# Side-chain requirements for a nanobody against a Campylobacter two-component regulator

Target, a two-component regulator from Campylobacter (possibly a single domain of it): MIEDVQNALLLAVAKKDEKVFKLSPNIKVNLTNEMIFEGDKQLFLTNIENKILWLFCYNINMVVTYDMIEDYAYEGYEVKKGSIHTAVLRLKKHLEGINVENVSGKGYILKKFSEN

Starting nanobody: QVKLEESGGGLVQAGGSLRLSCAASERTVIGLAMAWFRQAPGAEREFVAVITLMSGKTYYADSVKGRFTISRDNAKVTVYLQMNNLKREDTAVYFCAVSKLPLAPLPPESYDYWGQGTQVTVSS

Co-folded model of the target and the binder:
């Protein structure tokens, strides 16, 4: 029984572990281990920036609302909208060229980079 | 080994109501999100609603907001979808799904386990 729960958790992680995609020409993410690369160099973000990034990546191309950001990145604590905006700006500054758009009155959307 | 069992689907007149249920076999899964998705004939599977198990927060697709309510029974590992003021556009197979993510994932690709689906048909 304990092994069955552990195996279910491991299988769930394995099913999600194979996502690697670009956010910009030079920024690549690996959802398998939640690592960020600029070219060959690994980047490191603050705790809040990491949580916002992974929330966006798991919801790529979909609107992530302010409530979703507060719930996950700020552990359900209410924060000023300006604080969320500042954190998103820092994320964009650290990850050059990523496409994060403000959806007025709702939240943000991160779009996957597409080379064609 | 998470198994999901949906119930409560059927035929209903427009403007009517249905309540769907989804029971998960294992209550020890922590940090999970449970969601409802639907798939109409000829369409892609689309997000309907999600509830996070840790915080109890809920999120809805715009098309169902104000008409559908997702909830859970804390005494049982069961999630419900109360569907009110049903429209013909709500006709679809409804799927229960579970994600191991500690956040509220919206796309179906972020869900690990799926039920078999239950048909909801809304007639005029």
């Amino acid at each position: 029984m304990i092994e069955d729960v552990q195996n279910a958790l491991l299988l769930a992680v394995a099913k999600k572990d194979e996502k690697v995609f670009k956010l910009s020409p030079n920024i690549k993410v690996n959802l398998t281990n939640e690592m960020i690369f600029e070219g060959d160099k690994q980047l490191f973000l603050t705790n809040i920036e990491n949580k916002i990034l992974w929330l966006f990546c798991y919801n790529i191309n979909m609107v992530v609302t302010y409530d979703m950001i507060e719930d996950y990145a700020y552990e359900g604590y209410e924060v000023k909208k300006g604080s969320i905006h500042t954190a998103v700006l820092r994320l964009k500054k650290h990850l050059e060229g990523i496409n994060v758009e403000n959806v007025s009155g709702k939240g943000y959307i991160l779009k996957k980079f597409s080379e064609n | 080994q998470v198994k999901l069992e949906e119930s409560g689907g059927g035929l209903v007149q427009a403007g009517g109501s249905l309540r769907l249920s989804c029971a998960a076999s294992e209550r020890t899964v922590i940090g999970l999100a449970m969601a409802w998705f639907r798939q109409a004939p000829g369409a892609e599977r689309e997000f309907v609603a999600v509830i996070t198990l840790m915080s109890g927060k809920t999120y809805y697709a715009d098309s169902v907001k104000g008409r559908f309510t997702i909830s859970r029974d804390n005494a049982k590992v069961t999630v419900y979808l109360q569907m009110n003021n049903l429209k013909r556009e709500d006709t679809a197979v409804y799927f229960c799904a579970v994600s191991k993510l500690p956040l509220a994932p919206l796309p179906p690709e972020s869900y690990d386990y799926w039920g078999q689906g239950t048909q909801v048909t809304v007639s005029s």

The site combines target helix residues L55, Y58, D67, M68, D71 and Y72 with loop residues including K19, N59, I60 and M62. The nanobody's CDR3 loop covers the largely hydrophobic surface around target Y58, its CDR2 loop meets acidic D67 and D71, and its framework residue D62 forms a salt bridge with target K106. Numbering is sequential along each chain and follows no antibody scheme.

All structures, and all gains, losses or unchanged outcomes, are computed estimates rather than measurements. Each candidate is made from the best design so far and compared with it.

## CDR3 and the surface around target Y58

The first candidate combines Y59F, P105K and Y113G, and its predicted binding is much weaker. In the starting design, binder Y59 rests on target D67 and M68, while P105 and Y113 only graze target N59 and A12, respectively. The candidate cannot be placed reliably, so the effects of the missing hydroxyl, added charge and lost ring remain unresolved. The starting design is kept.

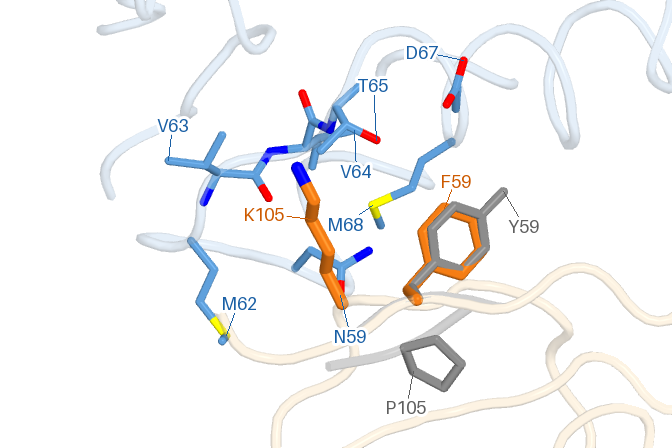
Y59F and P105K overlaid on the earlier pose near target N59, D67 and M68, with old side chains gray, new ones orange and target residues blue. Here and below, any dashes link polar atoms that lie close in one sampled model; the text counts only contacts that most of the models share.

M54K, L103M and P105L together give a large predicted gain. Binder L105 packs against target Y58, where proline only brushed N59, and M103 keeps leucine's contacts with target L55, Y58 and Y72. Binder position 54 has no consistent contact before or after. Elsewhere, A104 gains packing on target M68, and D112 loses its salt bridge to target K16. Replacing proline may let the loop cover more hydrophobic surface, although no substitution is isolated. All three are carried forward.

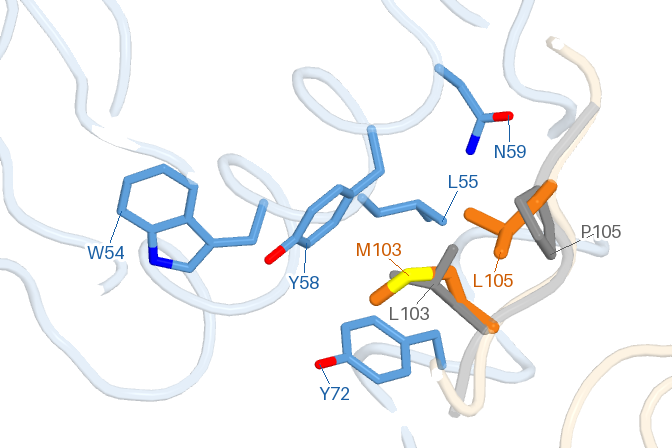
L103M and P105L beside target L55, Y58, N59 and Y72.

With L106P, E109L and S110A, the modelled interface deteriorates sharply. Binder L106 normally packs on target M62 and M68 and hydrogen-bonds through its backbone to N59. The E109 backbone bonds to target K19, and S110 to the backbone of target Y58. No dependable pose emerges after the changes, perhaps because proline constrains the loop and alanine lacks serine's hydroxyl.

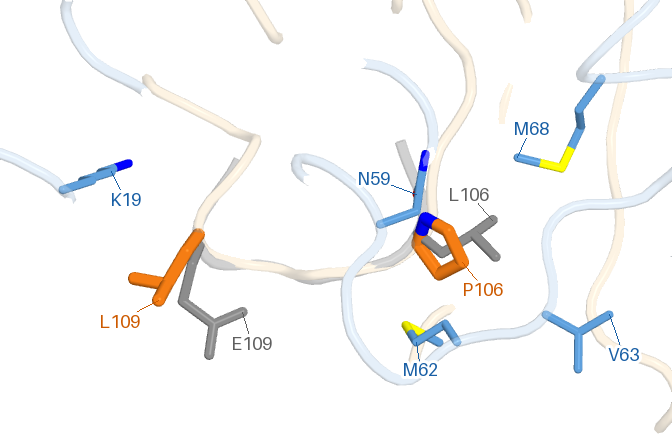
L106P and E109L overlaid on the earlier pose, with target K19, N59, M62 and M68.

The candidate carrying L101T, L105P and S110A is a far poorer predicted binder. All three original residues engage target Y58, the leucines by packing and the serine by a hydrogen bond to its backbone. The new arrangement is uncertain, but weakening several contacts with the same tyrosine is a plausible cause.

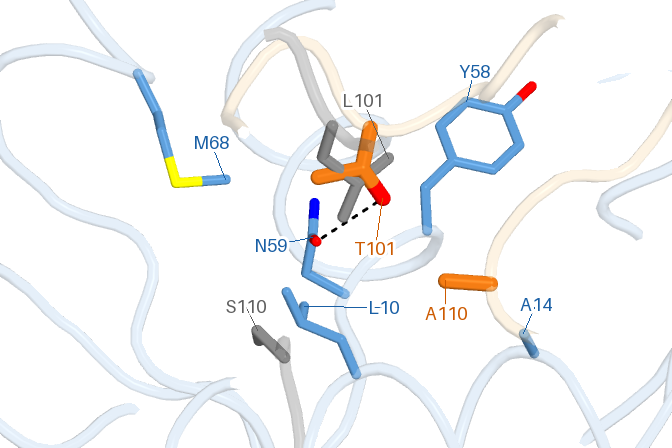
L101T and S110A with target Y58 and N59.

L101I with A104G comes out far behind in the prediction. Isoleucine still packs on target Y58, and glycine keeps the backbone hydrogen bond to target N59, but alanine's contact with target M68 disappears. The nanobody shifts, and its S110 no longer bonds to the Y58 backbone. Altered branching, a missing methyl group or extra flexibility could each disturb the fit.

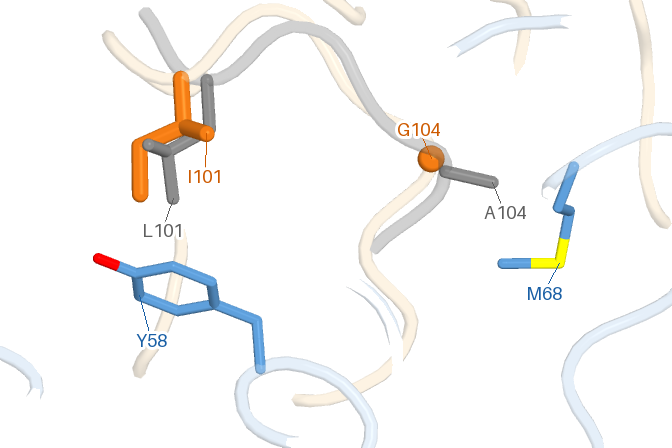
A104G and L101I near target Y58 and M68, with the old binder overlaid on the new pose.

Pairing L106N with S110Y brings a large predicted loss. In a shifted pose, binder N106 retains the backbone bond to target N59 and the packing on M62, but loses M68. Binder Y110 lies against target K19 and Y58 without serine's hydrogen bond. A polar amide probably suits the methionines less well than leucine does, and the added ring may also displace the loop.

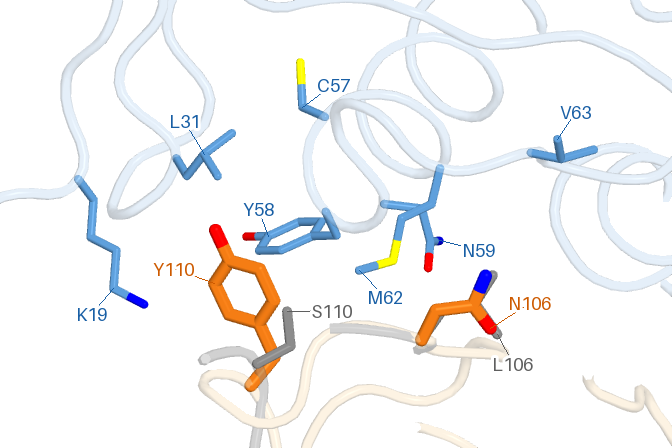
L106N and S110Y with target K19, Y58, N59 and M62.

## CDR2 and the acidic edge

After T52H and Y59R, predicted binding is much weaker. In the best design so far, T52 lightly touches target D71, while Y59 packs on target D67 and M68 and hydrogen-bonds to the D67 backbone. The candidate has no reliable placement. Arginine might seem suited to acidic neighbours, but it may not replace the tyrosine's fit, and histidine may crowd position 52.

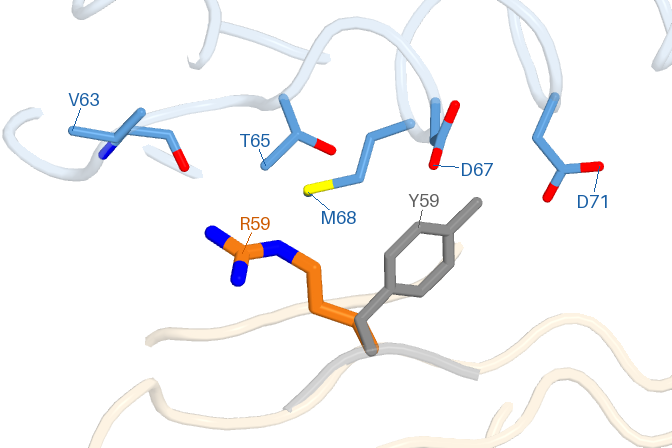
Y59R overlaid on the earlier pose beside target D67, M68 and D71.

S55Y, L105I and S110T make a poorer predicted binder, though by a smaller margin. The pose moves, and binder Y55 packs on target E75 in place of serine's hydrogen bond to D71. Binder I105 only skims target Y58 and N59, and T110 packs on Y58 instead of bonding to its backbone. The new packing apparently does not make up for the lost hydrogen bonds and looser contact at 105.

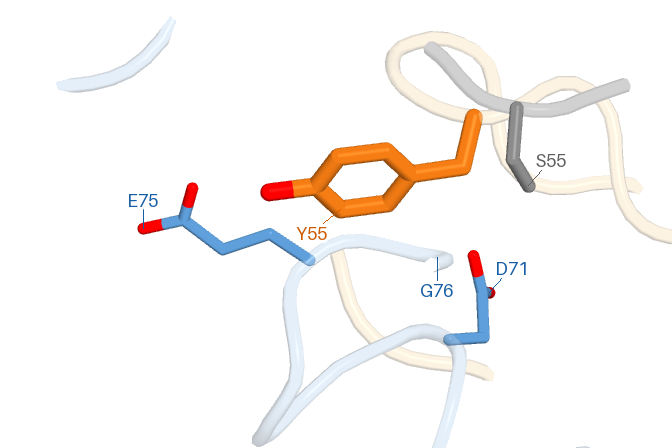
S55Y with target D71, E75 and G76.

## The flanks at target I60, K19 and D71

The combination of T52S, P107L and S110N comes out ahead in the prediction. Binder L107 keeps proline's contacts with target N59 and M62 and also reaches I60. Binder N110 preserves the hydrogen bond to the target Y58 backbone and adds one to K19, while S52, like threonine, scarcely meets target D71. The wider hydrophobic contact and the amide's extra bond are the likeliest contributors. This becomes the best design so far.

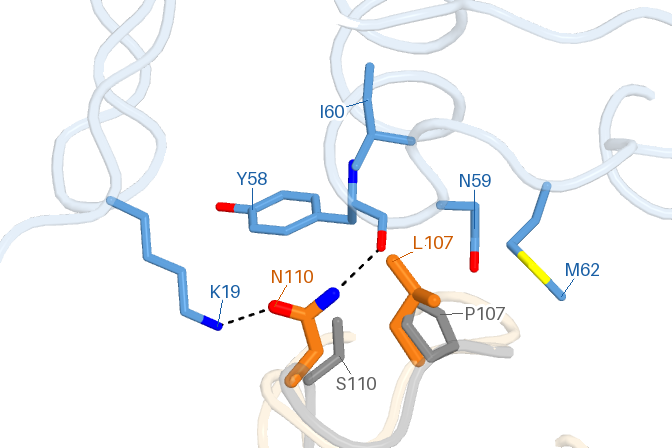
P107L and S110N with target K19, Y58, N59, I60 and M62.

With A33S and the reversion S52T, the modelled interface improves. The restored T52 now hydrogen-bonds to target D71, whereas binder position 33, in CDR1, makes no lasting contact as either residue. Because threonine only grazed D71 in an earlier design, its new bond may depend on the surrounding substitutions, possibly including S33. Both changes are kept.

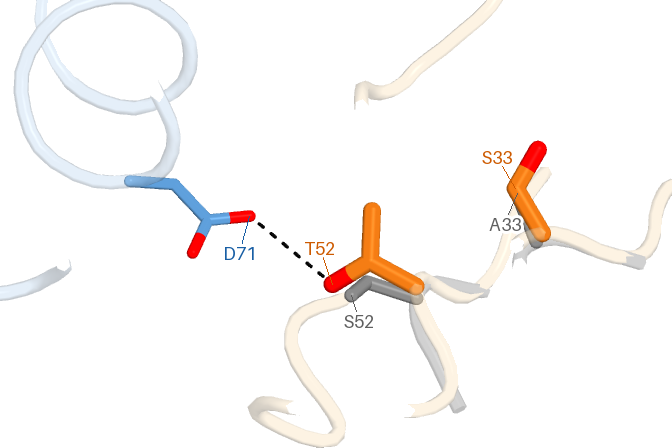
S52T and A33S shown with target D71.

## The hydrophobic centre and its CDR2 border

Introducing P102I, M103W and A104M causes a large predicted loss. Beforehand, binder P102 rests on target Y72, M103 on target L55, Y58 and Y72, and A104 on target M68. The candidate yields no trustworthy pose. Enlarging three consecutive residues may overfill this region, and removing proline may change the loop's shape.

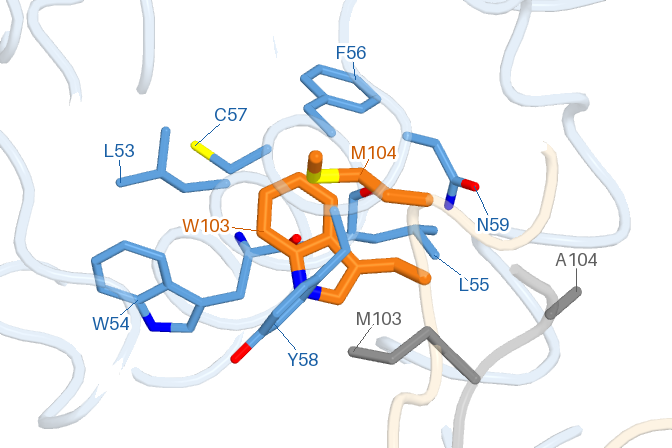
M103W and A104M overlaid on the earlier pose near target W54, L55, Y58 and N59.

K57H, Y59W and L101R leave the candidate far behind in the prediction. Binder H57 keeps lysine's packing on target D71 and adds a hydrogen bond, and R101 does likewise in place of leucine at target Y58. Binder W59 covers target D67, M68 and now D71, but lacks tyrosine's bond to the D67 backbone. These mostly preserved or expanded contacts do not readily explain so large a loss.

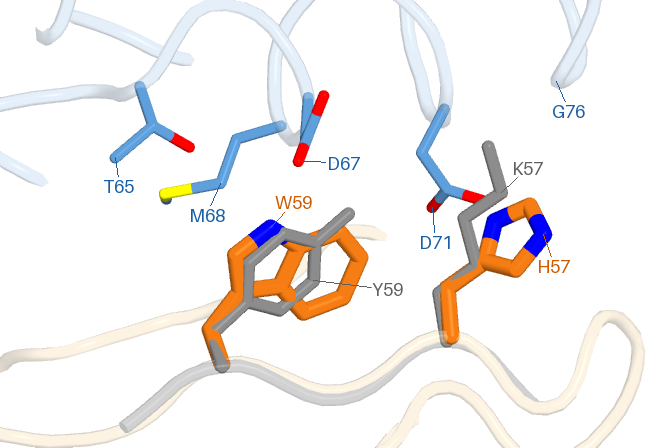
Y59W and K57H beside target D67, M68 and D71.

Predicted binding is far weaker with K57D, M103Q and L105F. No pose is well defined, so only the former contacts offer clues. Aspartate puts a negative charge where lysine lay against acidic target D71, and glutamine brings a polar group to target L55, Y58 and Y72. Phenylalanine may also fit against Y58 less easily than leucine.

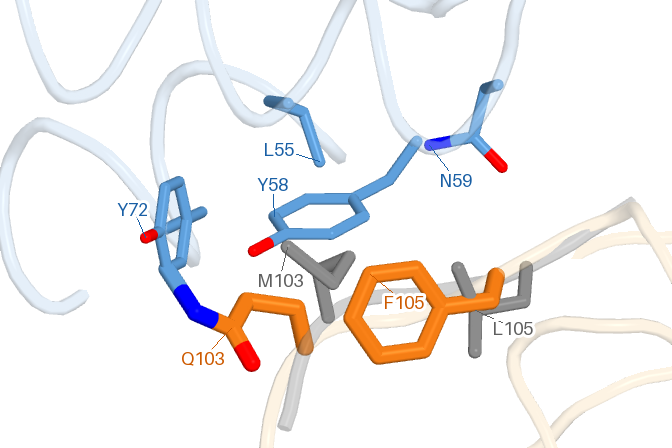
M103Q and L105F with target L55, Y58 and Y72.

The modelled interface deteriorates greatly with K57Q, A104M and L105T. Binder Q57 still meets target D71, and M104 keeps alanine's contacts with target N59 and M68. Binder T105 trades packing on target Y58 for a bond to its backbone. Elsewhere, binder Y59 loses its bond and packing with target D67, and L106 loses target M68, although Y59 gains target T65 and M103 gains target W54. One interpretation is that the bulkier residue at 104 unsettles its neighbours around M68.

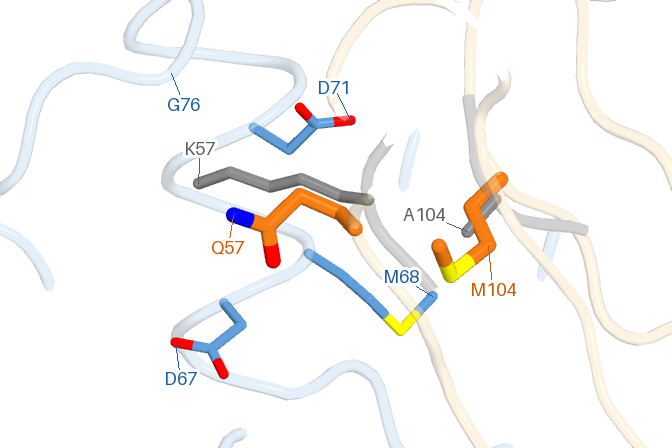
A104M and K57Q near target D67, M68 and D71.

A candidate with K57N, L105Y and L107E is a much poorer predicted binder. The replaced lysine lay on target D71, L105 on target Y58, and L107 on target N59, I60 and M62. The new contacts cannot be assigned with confidence. Glutamate seems ill suited to the nonpolar I60 and M62, though the other substitutions may contribute.

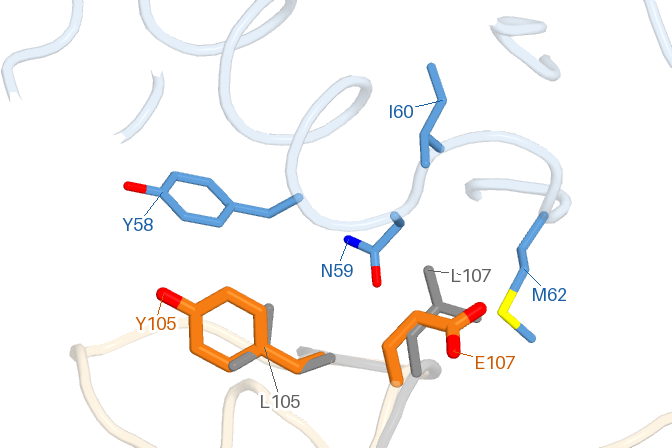
L107E and L105Y with target Y58, N59, I60 and M62.

M103L, L105P and L107P restore three starting residues and produce a large predicted loss. Binder L103 touches the same target residues as methionine. Binder P105 gives up target Y58 and merely brushes N59, P107 exchanges target I60 for Y58, and A104 loses target M68. Since binder S33, K54 and N110 remain, the result supports the importance of M103, L105 and L107 as a group.

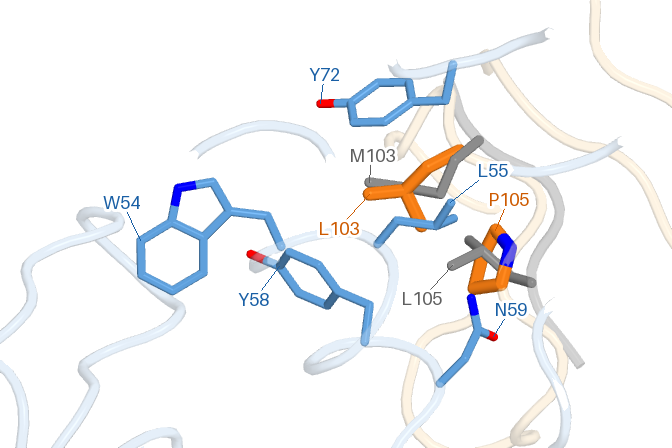
M103L and L105P beside target L55, Y58, N59 and Y72.

With S55E, A104M and L105F, predicted binding is much weaker. Binder S55 had hydrogen-bonded to target D71, while A104 and L105 packed on target M68 and Y58, respectively. The candidate settles into no convincing pose. Repulsion between glutamate and D71, or crowding by the larger CDR3 side chains, could account for this.

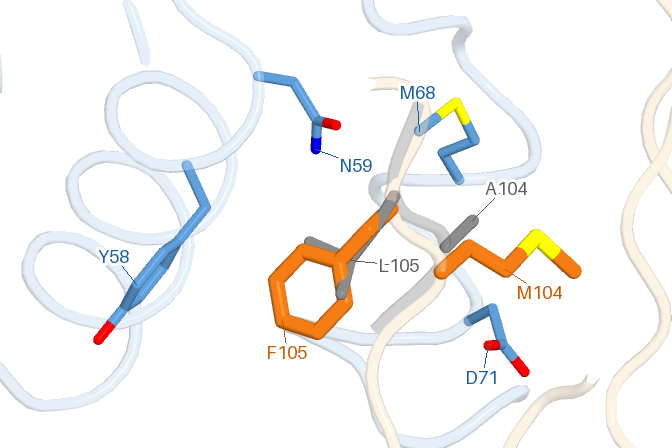
A104M and L105F with target Y58, N59 and M68.

## The interface as a whole

The best design overall carries A33S, M54K, L103M, P105L, P107L and S110N. It is a far better predicted binder than the starting nanobody, and its interface is modelled with confidence.

Final nanobody: QVKLEESGGGLVQAGGSLRLSCAASERTVIGLSMAWFRQAPGAEREFVAVITLKSGKTYYADSVKGRFTISRDNAKVTVYLQMNNLKREDTAVYFCAVSKLPMALLLPENYDYWGQGTQVTVSS

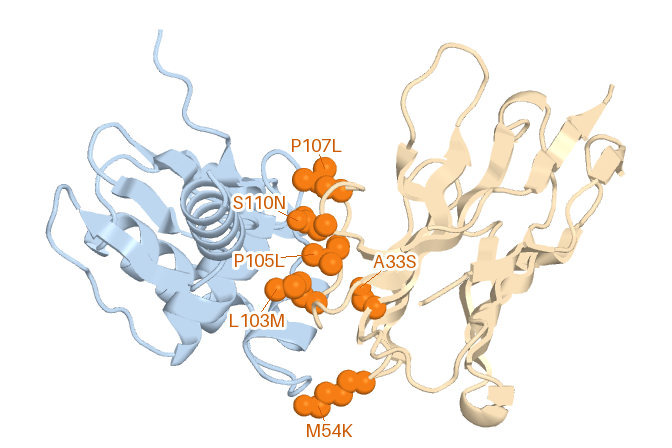
The final complex, with the target pale blue, the binder pale orange and side chains that differ from the start as orange spheres.

The predictions favor a CDR3 that covers the target's hydrophobic centre with nonaromatic, nonpolar side chains. Binder L101 and L105 lie on target Y58, P102 on target Y72, and M103 against target L55, Y58 and Y72. Binder L106 spans target M62 and M68, and L107 reaches target I60. Alanine appears to be a suitable size at 104, as candidates with glycine or methionine there all fall behind.

Around this centre, the predictions favor well-placed polar contacts. The backbones of binder A104 and L106 bond to target N59, and N110 links target K19 with the Y58 backbone. In CDR2, the small hydroxyl residues T52 and S55 bond to target D71 with K57 alongside, and Y59 both packs and hydrogen-bonds at target D67. Framework D62 retains its salt bridge with target K106.

The predictions disfavor candidates with acidic residues facing target D71, polar or charged replacements for the CDR3 hydrophobic residues, aromatic bulk at binder positions 103 or 105, proline at 105 or 106, or a replacement for binder Y59. Because every candidate changes several residues, these preferences at individual positions remain inferences.